Q: This site features a phenylalanine in a loop at the very start of the target, an XRE-family helix-turn-helix domain from a Bacillota DNA-binding transcriptional regulator. How does the minibinder meet it?

Target: MEFLGDRIRYLREIAEKKQKDMANEFSVSENTWSQYENNKRTPDLETLKKIAEFFNVSIDYLVCIVDERYNPREREFQEIAHIYSLLNKEQKKDLANEIKSKYKVIGR

Starting binder: LKKELDEAMEKARKVIKRAKEALEKSLSKKDRKLAKRIKNGGEGRIEALEENKNDKDDSEKAQRDKKVMVRIAQAFIDRANKFLAEIEERIKNQ

Predicted starting complex, target first:
Amino acid sequence: MEFLGDRIRYLREIAEKKQKDMANEFSVSENTWSQYENNKRTPDLETLKKIAEFFNVSIDYLVCIVDERYNPREREFQEIAHIYSLLNKEQKKDLANEIKSKYKVIGR
Amino acid sequence: LKKELDEAMEKARKVIKRAKEALEKSLSKKDRKLAKRIKNGGEGRIEALEENKNDKDDSEKAQRDKKVMVRIAQAFIDRANKFLAEIEERIKNQ
């Protein structure tokens, strides 16, 4: 999943939707949707927001700024993100270490 | 903002040029496919940036949206440059 279009195609495939279904959902031609998935056309910002919302992912994920797939609108995530924004650099390190230790996170 | 859009387009043109050279020089079918995807993606980014540059809406919202589109183009450019560097290194060693 190197680029935006690859991530859009991946999300469509795991949702078991056809390109035709996505074209209908987003009111574009099937050719336009295919161009999104092949990186030949970039959705405008409004369309990117709707795609992210439809698949419960971040725009940063879609445009390959981050690799982690998460729902940024989830309340628990927003609460953690707010607390994180209040911490200094050392506190952020301490928090990350404590979370790793407490929950024994392994690539699931 | 016009300067940021022009700079992003110029960077995308350089990505396209590097991708075309990789298409001509690589002996790897996998790398040629990736270089072709990078070339096509760069062309798509230029088209989007030109549309935003030619948009006459000067509202504060429109300016913010154009800056977001520049950032999206920059994310593509950064990722494409990473892959091109890997392809170019393999070309040197073939």
């Amino acid at each position: 999943m190197e680029f935006l279009g690859d991530r859009i195609r991946y999300l469509r495939e795991i949702a078991e939707k056809k390109q035709k279904d996505m074209a209908n959902e987003f009111s574009v031609s099937e050719n336009t949707w295919s161009q999104y998935e092949n990186n030949k056309r970039t959705p405008d910002l409004e369309t990117l927001k709707k795609i992210a919302e439809f698949f419960n992912v971040s725009i940063d994920y879609l445009v390959c700024i981050v690799d982690e797939r998460y729902n940024p609108r989830e309340r628990e995530f927003q609460e953690i993100a707010h607390i994180y924004s209040l911490l200094n650099k050392e506190q952020k390190k301490d928090l990350a270490n404590e979370i790793k230790s407490k929950y024994k996170v392994i690539g699931r | 903002l016009k300067k940021e859009l022009d700079e992003a387009m110029e960077k995308a043109r350089k990505v396209i040029k590097r991708a075309k050279e990789a298409l001509e020089k690589s002996l790897s079918k996998k790398d040629r496919k990736l270089a072709k995807r990078i070339k096509n993606g760069g062309e798509g980014r230029i088209e989007a940036l030109e549309e935003n540059k030619n948009d006459k809406d000067d509202s504060e919202k429109a300016q913010r949206d154009k800056k977001v589109m520049v950032r999206i183009a920059q994310a593509f450019i950064d990722r494409a440059n990473k892959f091109l560097a890997e392809i170019e290194e393999r070309i040197k060693n073939q």

A: That residue is the target's F3, and the binder's I38, F76 and F83 gather around it. The binder's second helix runs past the target's N39 to T42 loop, while its third reaches the target's L45, V63 and I65. All structures and outcomes here are computed, and none has been measured.

Q: Is the G44A mutant worth synthesizing if I want tighter binding?

A: Likely yes, as it is predicted to bind better. G44, in the second helix, only grazes the target's K40 and T42, whereas alanine rests against the target's K40 and R41. The methyl probably fills a small gap, and alanine also suits a helix better than glycine. This becomes the working design.

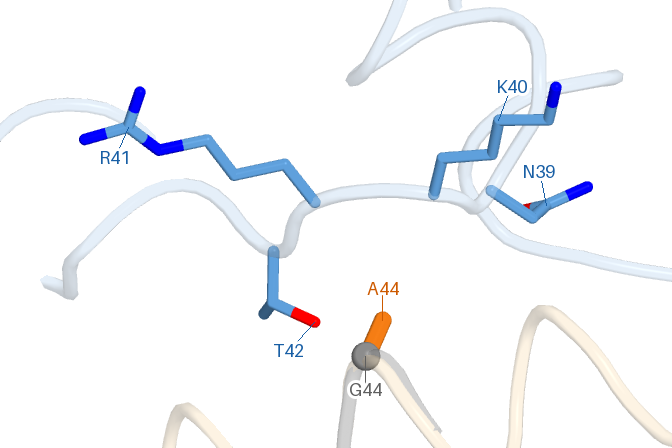
G44A beside target N39, K40, R41 and T42, with the old side chain gray, the new one orange and target residues blue. Throughout, dashed lines are the polar contacts of just the one model drawn; the description keeps to bonds found in a majority of the models.

Q: If G41L were the only difference from the working design, would binding remain the same?

A: No, it is predicted to decrease. G41, a turn earlier in that helix, just brushes the target's N39, and with leucine the binder has no reliable placement. The helix may pass too close to the loop for a large side chain.

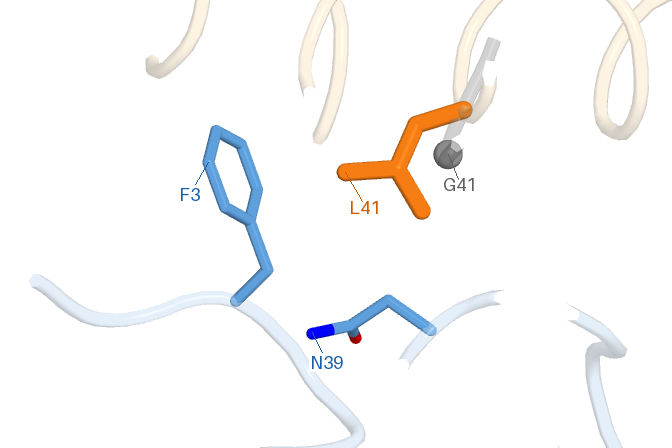
G41L with target F3 and N39.

Q: Does F76S+R79L bind less or more avidly than the working design?

A: Far less avidly, by prediction. In the third helix, F76 lies against the target's F3. R79 hydrogen-bonds to the backbone of the target's M1 and E2, touches its E2 and C64, and forms a salt bridge with its D67. The mutant finds no dependable fit. It gives up both an aromatic contact and a polar network, so neither replacement can be singled out.

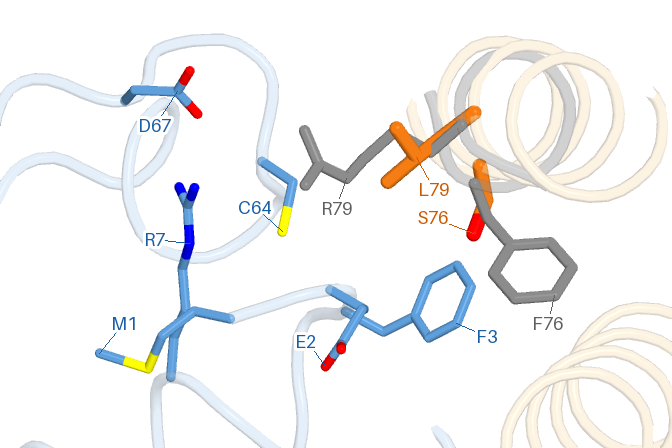
F76S+R79L laid onto the earlier design's pose, with target M1, E2, F3, R7, C64 and D67.

Q: How would you characterise the impact of R79W on the bound state?

A: The modelled bound state is greatly destabilised, with no clear arrangement left. Tryptophan is uncharged and rigid, so it probably cannot reproduce arginine's bonds to the target's backbone and D67. Those seem to outweigh the drawback of arginine sitting near the target's positive R7.

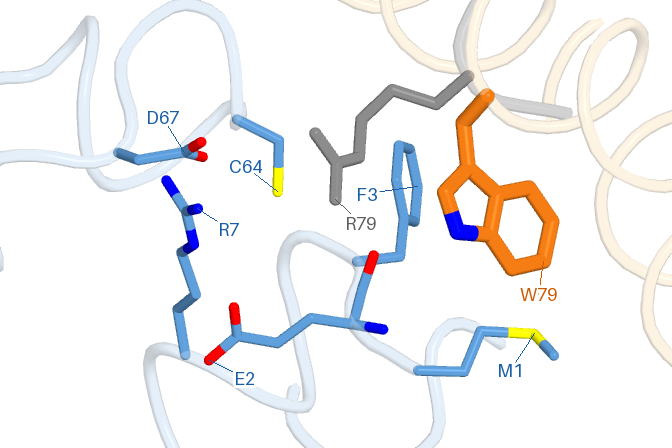
R79W among target M1, E2, F3, R7, C64 and D67.

Q: Does A44D cost us anything in binding?

A: Yes, some predicted binding is lost. Aspartate hydrogen-bonds to the target's T42 but gives up alanine's packing against the target's K40 and R41. Elsewhere, the binder's K61 and D65 gain salt bridges to the target's E46 and K49 respectively, while the binder's R37 loses its bridge to the target's E2. The new polar contacts apparently do not repay the losses.

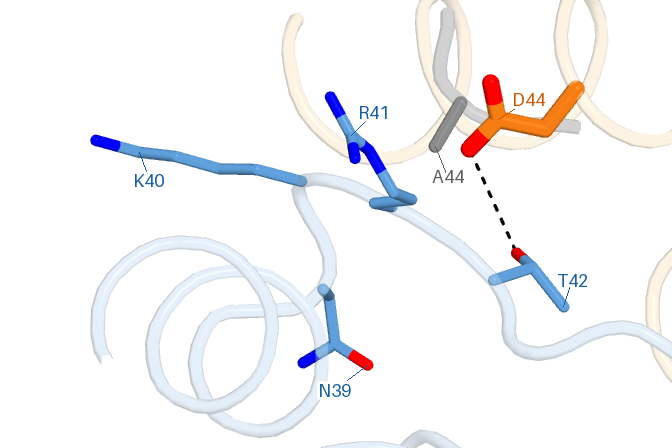
A44D next to target N39, K40, R41 and T42.

Q: Can I order A44Y+M69Y without worrying about losing binding?

A: No, predicted binding drops sharply. A44 sits snugly against the target's loop, and M69, in the third helix, leans on the target's L45. With tyrosines at both, the docking becomes uncertain. Either ring could be crowding the interface.

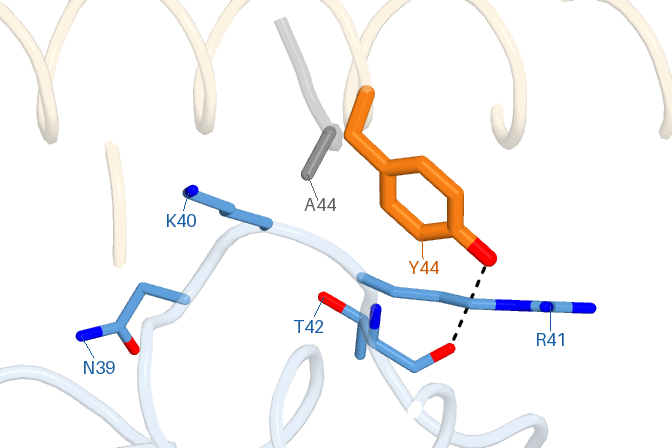
The A44Y replacement with target N39, K40, R41 and T42.

Q: Would K61Q be worth making for tighter binding?

A: Probably not, since predicted binding looks unchanged. K61, in the third helix, hardly reaches the target's E46, and glutamine makes no lasting contact. A salt bridge appears between the binder's E47 and the target's R41 without evident benefit. Position 61 seems peripheral, and the lysine stays.

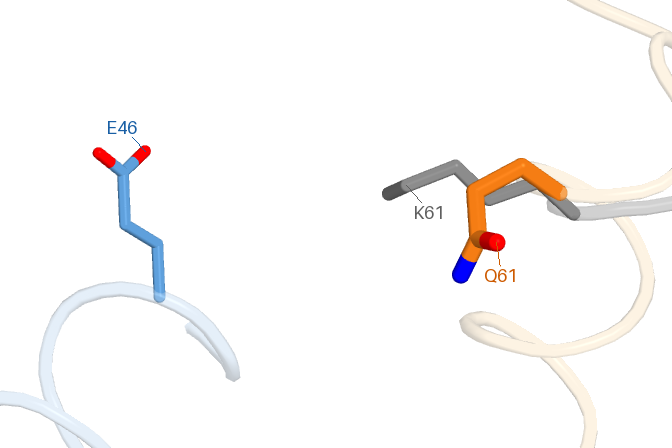
K61Q and target E46.

Q: With A48L as the only change, would binding stay the same?

A: Yes, it is expected to stay about level. A48, in the second helix, skims the target's T42, and leucine makes fuller contact with it. There is room here, but covering a small polar residue seems to earn little. The working design keeps alanine.

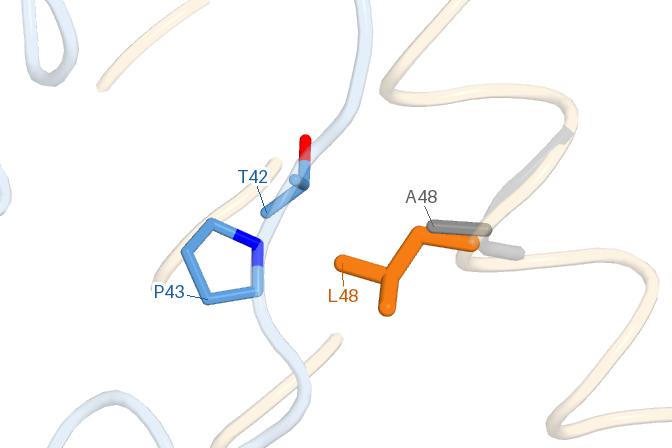
A48L near target T42 and P43.

Q: Is K61Q+F83L a less or more avid binder than the working design?

A: Much less avid in the prediction, with no settled position on the target. F83, in the third helix, covers the target's E2 and F3. Since K61Q alone makes little difference, F83L is the likely cause. Leucine is hydrophobic too, but may lack the reach and flat face of the ring.

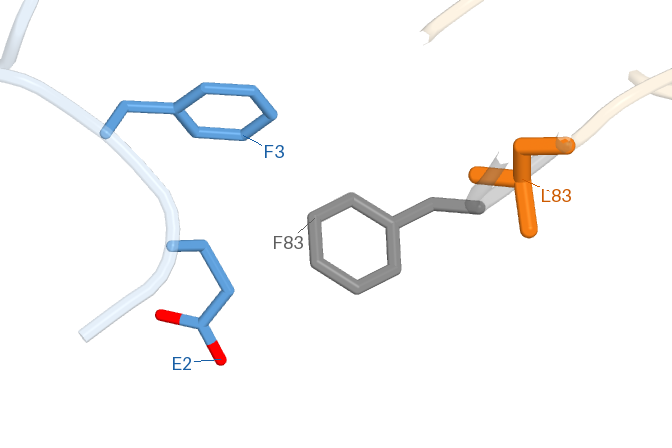
F83L laid onto the earlier design's pose, with target E2 and F3.

Q: What does N40Y+R45Q do to the bound state?

A: It stabilises the predicted complex. Both positions are in the second helix. Tyrosine lies against the target's K40, as asparagine does, and glutamine keeps arginine's hydrogen bond to the target's T42 while losing the packing there. The contacts do not explain the gain, though shedding a positive charge near the target's K40 and R41 may help. Both replacements enter the working design.

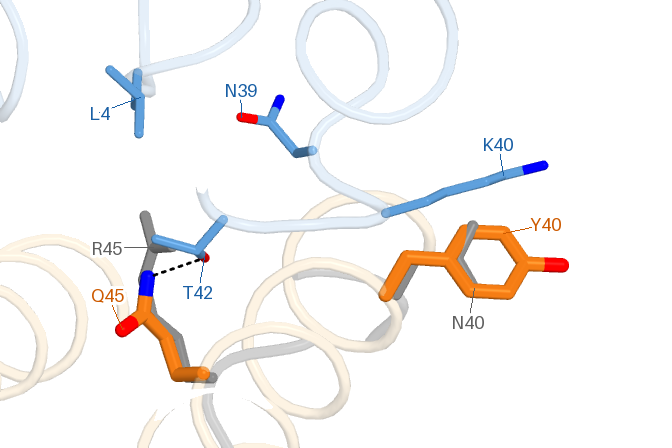
N40Y+R45Q with target L4, N39, K40 and T42.

Q: Is there a binding cost to going back with Y40N?

A: No, computed binding holds. Asparagine only lightly touches the target's N39 and K40, so tyrosine's firmer contact with that lysine appears dispensable. This points to R45Q as the source of the preceding gain. The working design still retains Y40.

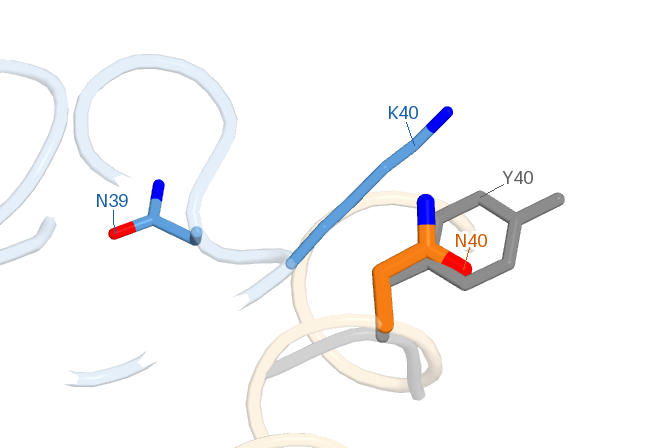
Y40N beside target N39 and K40.

Q: Can I order R79Y and count on keeping binding?

A: No, binding is expected to fall steeply. In the working design, R79 bonds to the backbone of the target's M1 and E2 and lies along its E2, F3 and C64. Tyrosine leaves the complex poorly defined. As with tryptophan, a ring seems a poor substitute for a flexible, charged side chain with several hydrogen-bond donors.

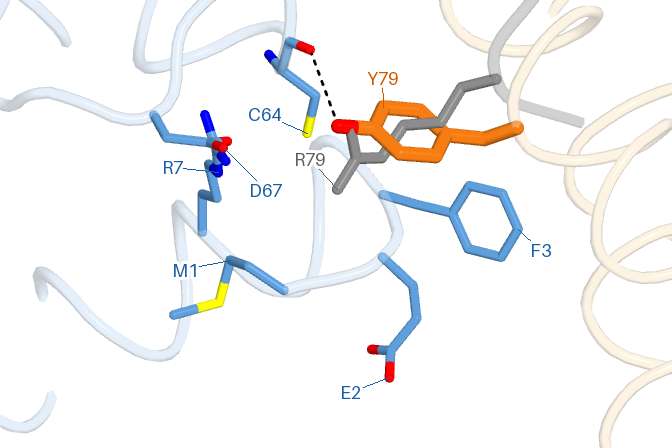
R79Y with target M1, E2, F3, R7, C64 and D67.

Q: Is R37Y+G41Q worth synthesizing for higher affinity?

A: No, it is predicted to bind far worse and has no convincing orientation. R37, in the second helix, forms salt bridges with the target's E2 and D6, and G41 now makes a backbone-to-backbone hydrogen bond with the target's N39. Tyrosine removes the charge, while glutamine adds bulk where leucine already fares poorly. Either or both could be responsible.

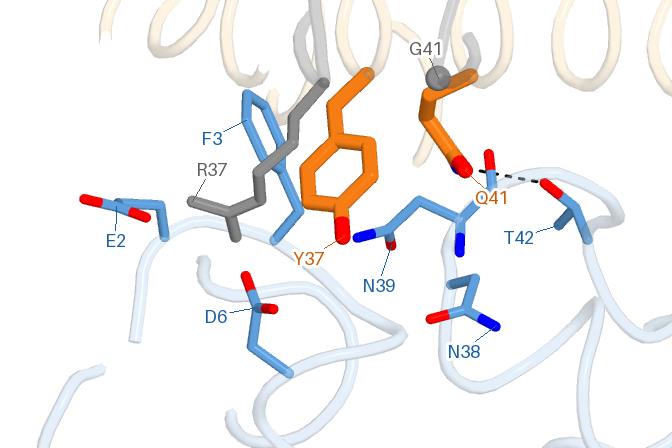
R37Y+G41Q with target E2, F3, D6, N38, N39 and T42.

Q: If M69S+R79K were the only difference, would binding be unchanged?

A: No, the prediction is a large decrease, with no trustworthy binding mode. Serine is probably too short to replace methionine against the target's L45. Lysine keeps the charge at 79 but lacks arginine's broad, hydrogen-bonding head for the target's M1 and E2 backbone. The two effects cannot be separated here.

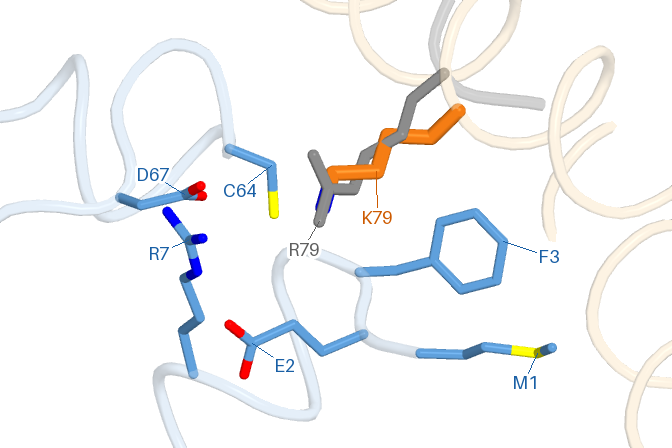
The R79K replacement among target M1, E2, F3, R7, C64 and D67.

Q: Does the A80R mutant hold the target less or more avidly?

A: Far less avidly, according to the prediction. A80, in the third helix, sits at the edge of the target's F3, and with arginine the binder has no consistent seat. A long, charged side chain probably disrupts the hydrophobic cluster around that ring.

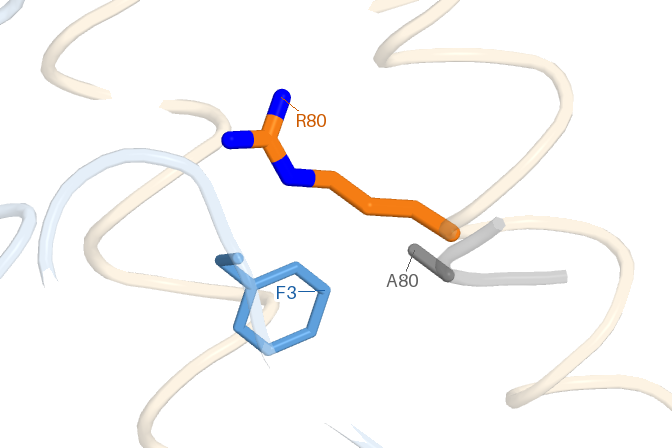
A80R and target F3.

Q: How does D65F affect the bound state?

A: It strongly destabilises the modelled complex, leaving the placement in doubt. The binder's D65, in the third helix, touches the target's L45. Phenylalanine might seem a natural partner for leucine, and the contacts do not explain the loss. The ring may simply be too large.

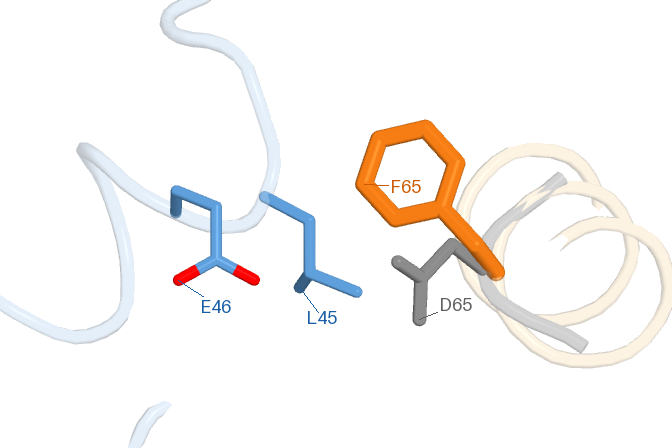
D65F near target L45 and E46.

Q: Do we give up any binding with Y40D?

A: No, predicted binding is about the same. Aspartate rests against the target's K40 much as tyrosine does, and no salt bridge appears despite the opposite charges. With aromatic, amide and acidic side chains performing alike, this position looks permissive. Y40 stays.

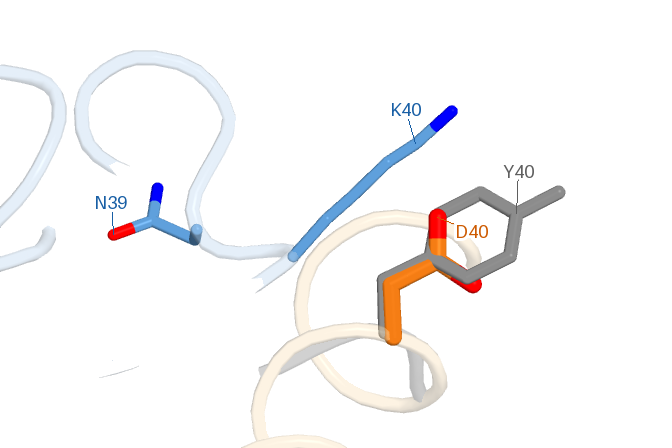
Y40D beside target N39 and K40.

Q: Can I order R37K without fear of losing binding?

A: Yes, predicted binding improves greatly. Lysine keeps both of arginine's salt bridges, to the target's E2 and D6, and adds packing against the target's F3 and N39. The binder's A80 also settles against that F3. The slimmer side chain probably allows a closer fit without sacrificing charge. R37K joins the working design.

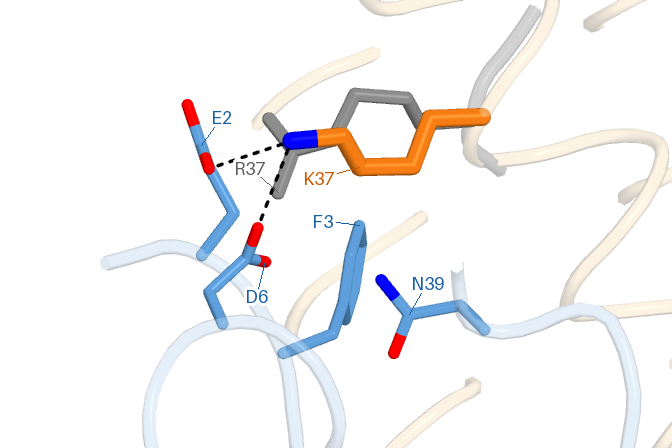
R37K with target E2, F3, D6 and N39.

Q: Which design comes out best overall?

A: The one carrying R37K+N40Y+G44A+R45Q. Its interface is confidently modelled, and it is predicted to bind far better than the starting binder.

Final binder: LKKELDEAMEKARKVIKRAKEALEKSLSKKDRKLAKKIKYGGEAQIEALEENKNDKDDSEKAQRDKKVMVRIAQAFIDRANKFLAEIEERIKNQ

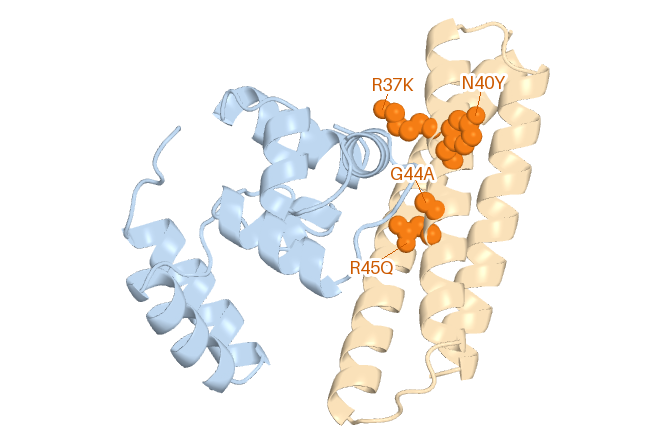
The whole final complex, with the target pale blue, the binder pale orange and side chains that differ from the start as orange spheres.

Q: So what does this target want from a binder?

A: The predictions favor a close hydrophobic enclosure of the target's F3, built from the binder's I38, F76, A80 and F83. Two positive binder residues flank it: lysine at 37 for the target's E2 and D6, and arginine at 79 for the backbone of the target's M1 and E2.

Along the target's N39 to T42 loop, they favor glycine at binder position 41, alanine at 44 and a neutral glutamine at 45 that hydrogen-bonds to the target's T42. The binder's D65, V68 and M69 meet the target's L45, while its I72 and A75 meet the target's V63 and I65, though most of these are not probed individually. Binder positions 40, 48 and 61 tolerate the replacements tried.

The predictions argue against bulk at binder positions 41, 65 and 80, aspartate at 44, rings at 79 and, most likely, trading F83 for a smaller side chain.